# Editing a nanobody against an Agromyces DUF433 protein

A tryptophan on one of the target's helices sits at the heart of this site, between a proline-containing loop and a helical surface of alanines, valines and charged side chains. The target is a DUF433 domain-containing protein from Agromyces, and the binder is a nanobody. All structures and outcomes here come from computation, with nothing measured by experiment.

Target sequence: MKATEPRLTRAVVEWTGWGTAPVPVRDDARVIARFGATAGPALVKAARRLEADYTGCSAEFRTRHPELGVDAVEALAWANAHDTL

Starting binder: DVQLVESGGGLVQAGGSLRLSCAASGFTFSGYRMYWGRQAPGKGREWVSGISRGGDTTAYASSVKGRFTISRDNAKNTLYLQMNNLKPEDTALYYCARFRGGESGPPGFYWGQGTQVTVSS

Folding the sequences together gives this model.
């Protein structure tokens, strides 16, 4: 599961700021800097699509996205919970 | 069990200052981002401030930026909010919070019981 999309998992974590930011961010530039001008923009689009697809239930989302590592799902859950306060 | 206990609220005149504290227990405090939120009478809860695990980065709602300072003492398991130049619109119940991930049920936040801040004109 983690091994199938490790770059996308890392990109979601970086994009949301999960590992480093005090509050959720959606930082396209951080992803582009991390992954380069070729892969970065595609990873940003994928992260944005995953966030749009997240419904607020981590268990349901993991079922639909088995390719994602746990950290990416937690990052999206965090951003969603913070936004929907 | 995660516990968050706020204190330091009270009645203060506009322009005054208060310092809120949040005593944390039941988890490794230094491993988590922490937040302050507030709820004014008849309104929904809103975020006020957030702080990184080590305390080196912070974020603030635009309405409090420059007046409020979040800080933490990881050795004392305590979160702080220094509130300066208080205004009547800051009147609210103030809560500290920690994110709760999906492994322990639905994602959300742990909240304390809150401490009341009342700012008189």

At the start, binder R33, Y35 and F99 surround that tryptophan, target W78. The binder's CDR1 and CDR2 loops meet the target loop from W18 to V23, CDR3 lies along target E74 to H82, and framework tryptophans reach target L85. Every edit is in the binder. Each design is compared with the parent sequence, the best so far, and its edits carry forward only if it becomes the new parent.

## Design 1: S52T and E103L

S52 in CDR2 grazes target P22, and E103 in CDR3 only brushes target R62 and E74. Compared with the parent sequence, the edits produce tighter predicted binding.

T52 now rests against target A21 and P22, and L103 against target R62 and E74. Threonine's extra methyl probably fills a gap, while leucine may suit the carbon stems of those charged side chains. Neither effect is isolated here. This becomes the parent sequence.

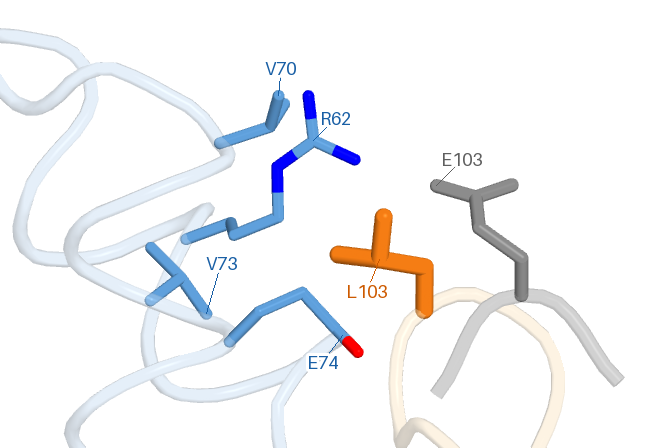
E103L beside target R62, V70, V73 and E74, with the old side chain gray, the new one orange and target residues blue. Each close-up shows one of several predicted models, with close polar atoms joined by dashes; the description keeps to bonds found in a majority of the models.

## Design 2: R33W and R53L

R33 in CDR1 hydrogen-bonds to the backbone of target W18 and A21 and lies against W18, P22 and W78. Binder R53 skims target G19. This variant is predicted to engage the target less strongly than the parent sequence.

W33 covers target G19 to P22 and W78 but makes no hydrogen bonds, and L53 finds no lasting contact. The loop's backbone carbonyls probably prefer a donor to extra bulk.

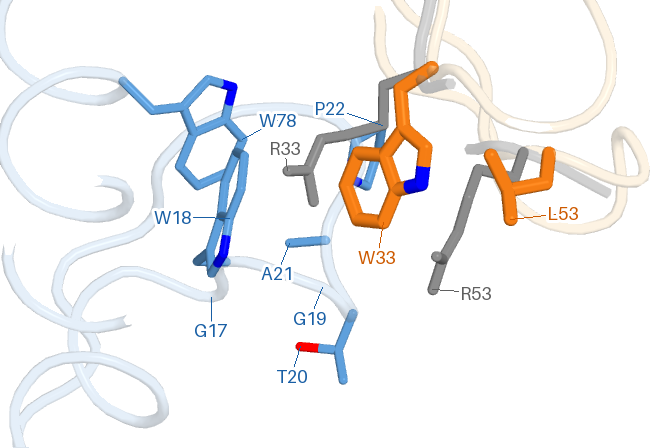
R33W and R53L with target G17 to P22 and W78.

## Design 3: R33K, T52L and F99Y

R33 bonds to the target loop's backbone, T52 touches target A21 and P22, and F99 in CDR3 nestles among target W18, A77, W78 and A81. With these edits, predicted affinity falls.

K33 keeps arginine's contacts, L52 adds target T20, and Y99 adds hydrogen bonds to target E74 and the W78 backbone. The contacts do not explain the loss, though burying a hydroxyl may cost more than its bonds return.

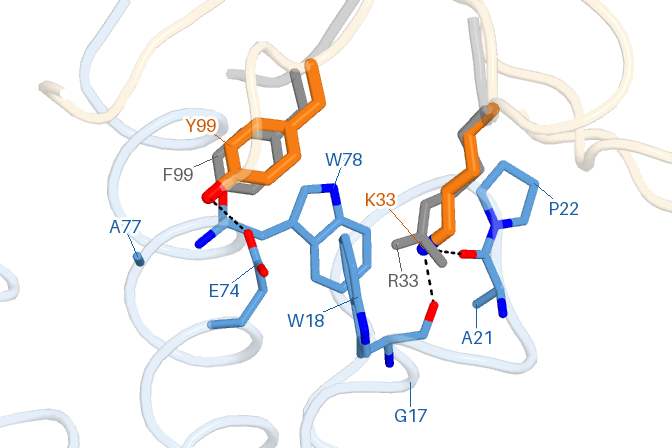
R33K and F99Y with target W18, A21, P22, E74 and W78.

## Design 4: Y35M, T57W and G102R

Y35 in CDR1 hydrogen-bonds to target W78 and the P22 backbone while touching V23 and H82. Binder T57 rests on target P22, and the backbone of binder G102 bonds to target E74. With these edits, the binder is expected to bind far less tightly.

No reliable pose emerges. Methionine cannot replace the tyrosine hydroxyl, which is one plausible cause, and the larger residues could also crowd the interface.

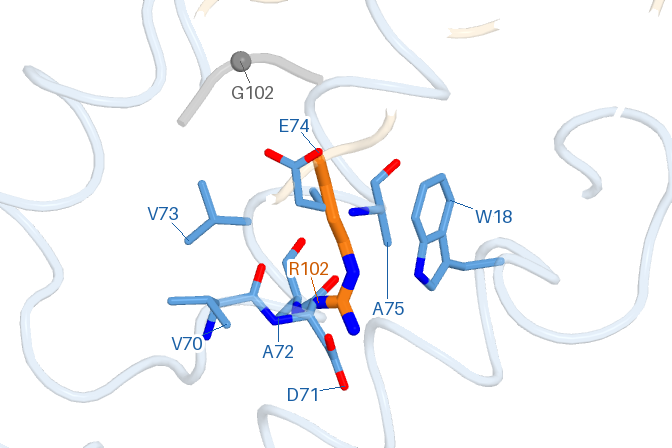
G102R laid onto the parent's pose, with target W18 and V70 to A75.

## Design 5: T57S and F99V

T57 in CDR2 touches target P22, and F99 fills the space beside target W18 and W78. The prediction for this pair versus the parent sequence: much weaker.

The variant cannot be placed with confidence. Valine is probably too short to span the space the phenyl ring occupies, although T57S may contribute.

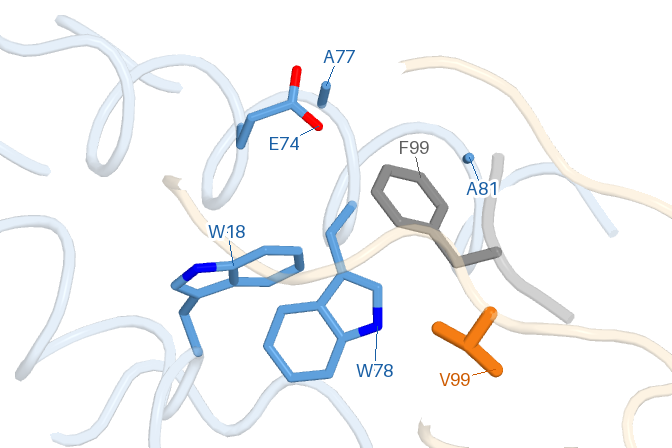
F99V laid onto the parent's pose, with target W18, A77, W78 and A81.

## Design 6: G101A, L103W and P107G

Within CDR3, G101 grazes target E74, L103 lies on target R62 and E74, and P107 meets target G56 and A77. For the modelled complex, this is a strongly affinity-reducing change.

A101 adds nothing, while W103 gains target V70 and V73 and bonds through its backbone to target R62 and E74. G107 loses its hold, and binder W111 leaves target L85. The bulky tryptophan may win local contacts at the expense of the overall fit.

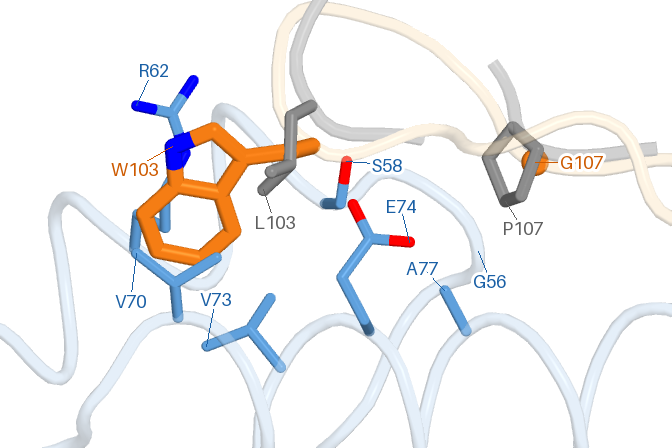
L103W and P107G with target G56, R62, V70, V73, E74 and A77.

## Design 7: G50A and F99M

G50 in CDR2 lies just within reach of target P22 and V23, and F99 sits against target W18 and W78. Compared with the parent sequence, the edits produce far looser predicted binding.

The pose is uncertain. Flexible methionine may be a poor substitute for a flat ring among tryptophans, or position 50 may lack room for a side chain.

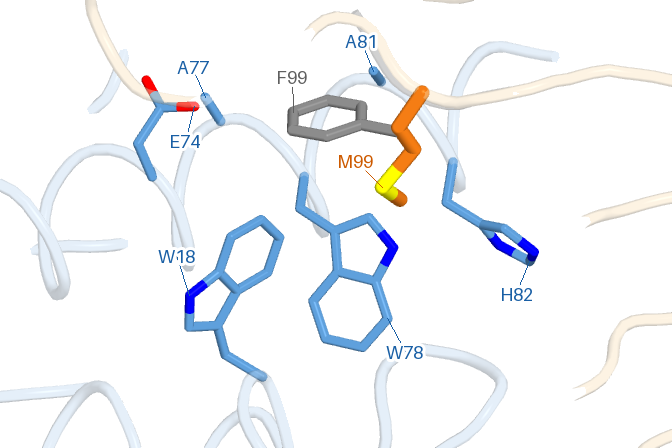
F99M laid onto the parent's pose, with target W18, A77, W78 and A81.

## Design 8: G50M and T58V

Binder G50 and T58 both brush target P22, and G50 also skims target V23. This variant is predicted to engage the target much less strongly than the parent sequence.

M50 presses on target P22, and V58 has no stable partner. Binder R33 and T52 both lose that proline, and R33 loses its bond to target W18. Methionine seems to wedge its neighbours away from the loop.

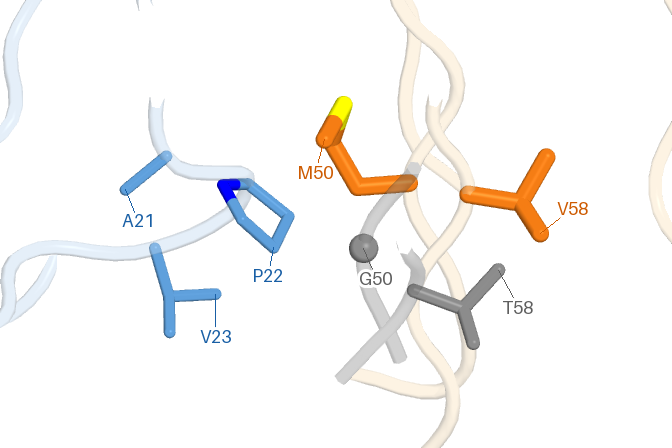
G50M and T58V with target A21, P22 and V23.

## Design 9: Y35M and P107F

Y35 bridges target P22 and W78 through hydrogen bonds, and P107 rests on target G56 and A77. With these edits, computed affinity falls sharply.

There is no dependable pose to inspect. Losing the tyrosine is again a likely cause, but phenylalanine may also be too large for the proline's place.

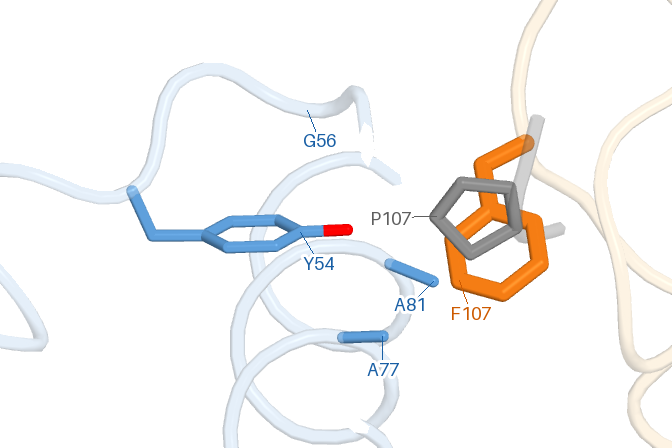
P107F laid onto the parent's pose, with target Y54, G56, A77 and A81.

## Design 10: R53N and G102F

R53 in CDR2 scarcely reaches target G19, and the G102 backbone bonds to target E74. With these edits, the binder is expected to bind less tightly.

N53 makes no lasting contact. F102 spreads over target S58, R62, V70, V73 and E74 but drops the hydrogen bond. Binder F99 loses target A81 and binder L103 loses target R62, suggesting that the ring displaces existing contacts.

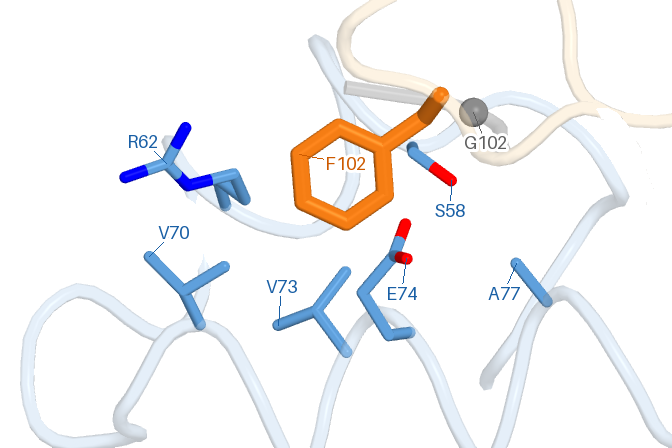
G102F with target S58, R62, V70, V73 and E74.

## Design 11: G101Y and G108S

These CDR3 glycines make only glancing contact, G101 with target E74 and G108 with target A81. The prediction versus the parent sequence: much weaker.

Y101 reaches target S58, E74 and A77, while S108 holds nothing. Binder G102 loses its hydrogen bond, and L103 comes off target R62 and E74. This version of CDR3 apparently cannot take one or both side chains without shifting.

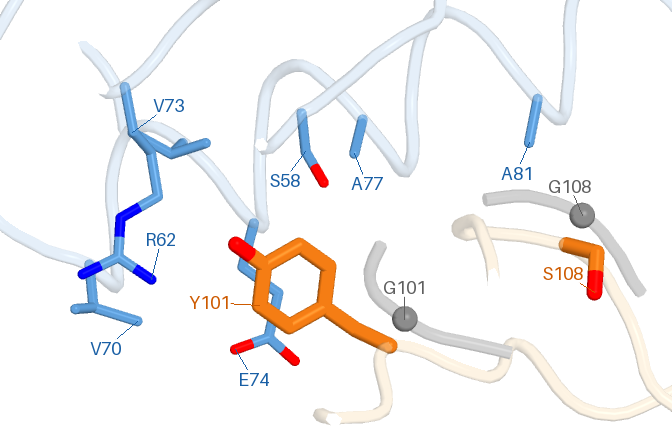
G101Y and G108S with target S58, R62, E74, A77 and A81.

## Design 12: T57F, P107V and G108L

T57 touches target P22, P107 lies on target G56 and A77, and G108 skims target A81. In the modelled complex, these edits greatly reduce affinity.

No clear binding arrangement appears, so contacts offer no explanation. Branched side chains at 107 and 108 may crowd CDR3 against the helix.

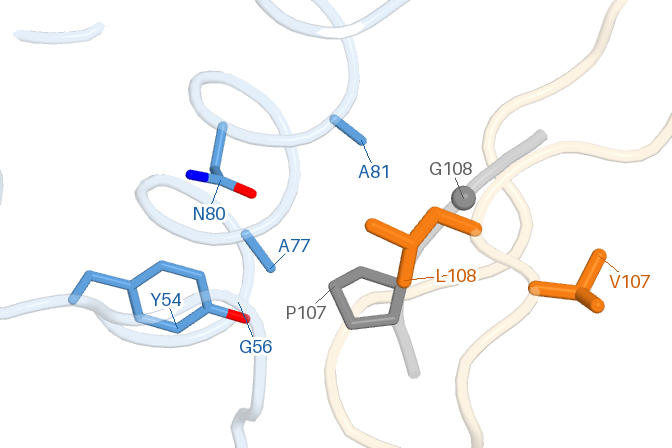
P107V and G108L laid onto the parent's pose, with target G56, A77, N80 and A81.

## Design 13: T57D and P107S

T57 rests on target P22, and P107 on target G56 and A77. Compared with the parent sequence, the edits produce tighter predicted binding.

D57 keeps the proline contact and S107 has no steady partner, but CDR3 rearranges. Binder G102 and S104 form backbone-to-backbone hydrogen bonds with target S58 and G56, respectively, and binder Y35 gains a bond to target H82. In exchange, G102 releases target E74, and L103 leaves target R62 and E74. Removing the rigid proline may let the loop settle differently, though D57 could share the credit. This becomes the parent sequence.

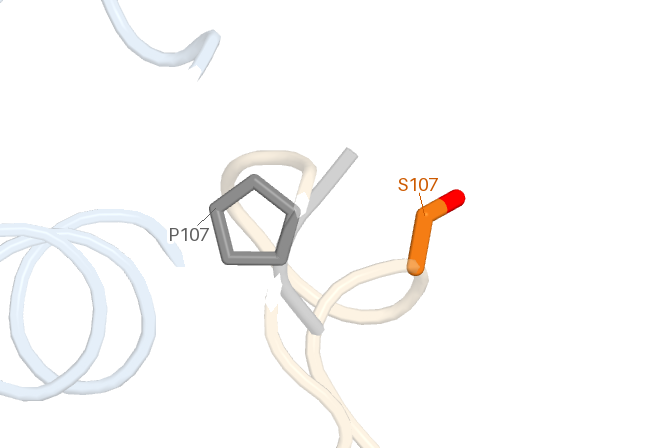
P107S with the old binder laid onto the new pose, and no target residue close enough to draw.

## Design 14: R33I and F109N

R33 bonds to the backbone of target W18 and A21, and F109 in CDR3 covers target A81 and H82. This variant is predicted to engage the target far less strongly than the parent sequence.

Its placement is unresolved. Isoleucine has no side-chain donor and asparagine offers little nonpolar surface, so both sides of the site probably suffer.

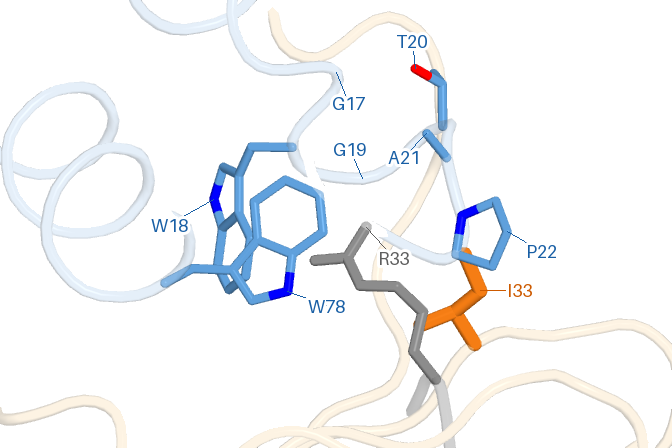
R33I with target G17 to P22 and W78.

## Design 15: Y35V and L103V

Y35 now hydrogen-bonds to target W78, H82 and the P22 backbone, while L103 only brushes target G56 and A81. With these edits, predicted affinity drops steeply.

No trustworthy pose results. Since L103 touches so little in this parent, losing tyrosine's reach and hydroxyl is the likelier cause.

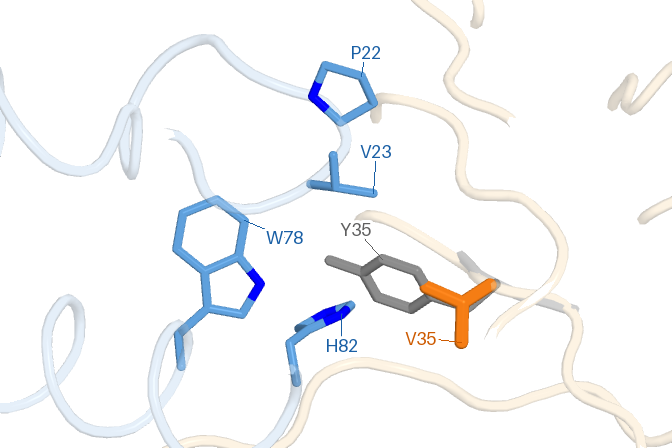
Y35V laid onto the parent's pose, with target P22, V23, W78 and H82.

## Design 16: Y35W, G105M and P106W

Y35 links the target's loop and helix, the G105 backbone bonds to target T84, and P106 leans on target L85. With these edits, the binder is expected to bind much less tightly.

The complex is too uncertain to give contacts. Tryptophan is aromatic but probably cannot reproduce tyrosine's bonding geometry, and the other edits may distort CDR3.

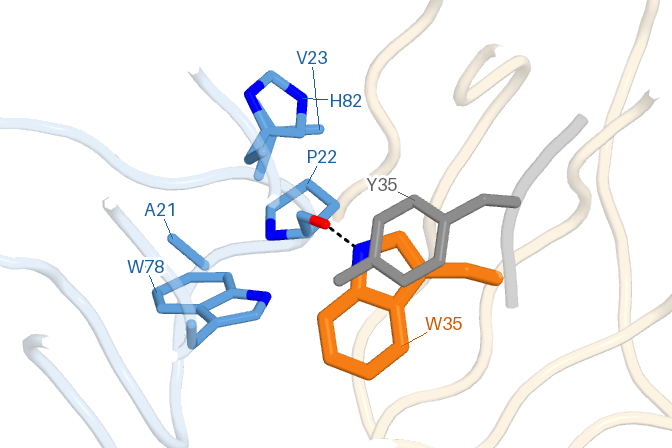
Y35W with target A21, P22, V23, W78 and H82.

## Design 17: G101F, G102S and P106E

G101 has no stable contact, G102 pairs with the backbone of target S58, and P106 touches target L85. For the modelled complex, this is an affinity-enhancing change.

F101 lies across target V70, V73, E74 and A77, the S102 backbone bonds to target S58, and E106 meets target G56 and C57. Binder L103 settles on target R62 and V70, and binder G105 pairs with the backbone of target S58. The bonds from binder Y35 to target H82 and from binder S104 to target G56 disappear.

Covering the valine patch is a plausible source of the gain. Tyrosine at 101 fares differently in design 11, so the hydroxyl, the accompanying edits or the loop's shape may matter. This becomes the parent sequence.

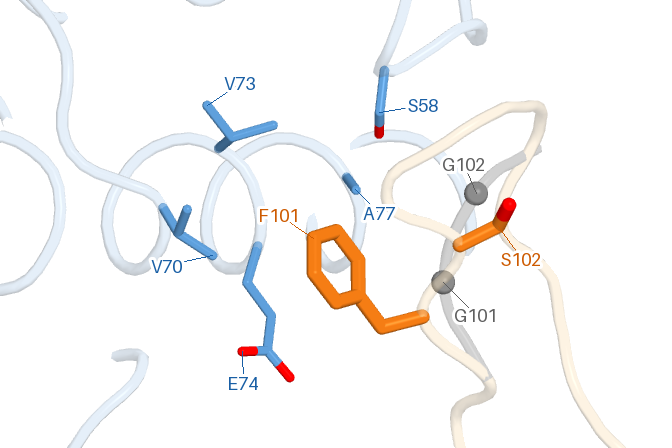
G101F and G102S with target S58, V70, V73, E74 and A77.

## Design 18: R33M, T52L and E106L

R33 bonds to the target loop's backbone, T52 touches target A21 and P22, and E106 rests on target G56 and C57. The prediction versus the parent sequence: weaker.

M33 still touches target W18 and W78 but forms no hydrogen bonds. L52 adds target T20, L106 keeps only target C57, and binder R45 loses target L85. The missing bonds probably matter, though T52L, shared with design 3, may also cost something.

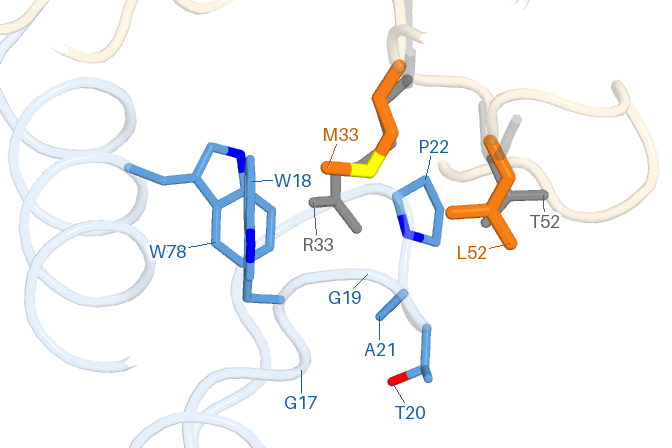
R33M and T52L with target G17 to P22 and W78.

## Design 19: T52S and L103A

T52 sits against target A21 and P22, and L103 against target R62 and V70. Compared with the parent sequence, the edits produce looser predicted binding.

S52 merely grazes target P22, which binder A59 also loses, and binder E106 leaves target G56. The A103 backbone bonds to target A59 and R62, but this apparently does not repay the lost nonpolar contact.

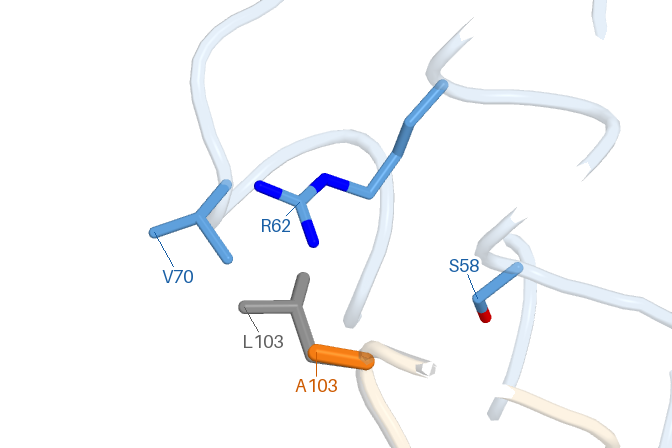
L103A with target S58, R62 and V70.

## What this target wants from a binder

Design 17 is the best overall, with predicted binding far stronger than at the start. It carries S52T, T57D, G101F, G102S, E103L, P106E and P107S.

Final binder: DVQLVESGGGLVQAGGSLRLSCAASGFTFSGYRMYWGRQAPGKGREWVSGITRGGDDTAYASSVKGRFTISRDNAKNTLYLQMNNLKPEDTALYYCARFRFSLSGESGFYWGQGTQVTVSS

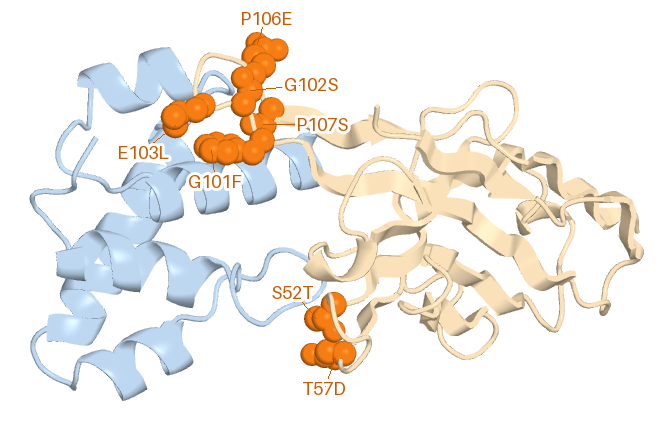
The whole final complex, with the target pale blue, the binder pale orange and side chains that differ from the start as orange spheres.

Because every design combines edits, preferences at single positions are inferences. Around target W78, the predictions favor keeping the binder's core: arginine at 33 to bond to the loop backbone, tyrosine at 35 to bridge loop and helix, and phenylalanine at 99 beside the tryptophans. Binder R45, W47, F109 and W111 cover the neighbouring surface at target A81, H82 and L85.

Near target P22, they favor compact binder residues: glycine at 50, threonine at 52 and aspartate at 57. In CDR3, they favor phenylalanine at 101 and leucine at 103 over the target's valine patch, in a loop with serines at 102 and 107 and glutamate at 106, whose backbone bonds to target S58.

They disfavor replacing the core residues, adding bulk at binder positions 50, 102 or 108, and gaining new contacts with large side chains that push established ones away.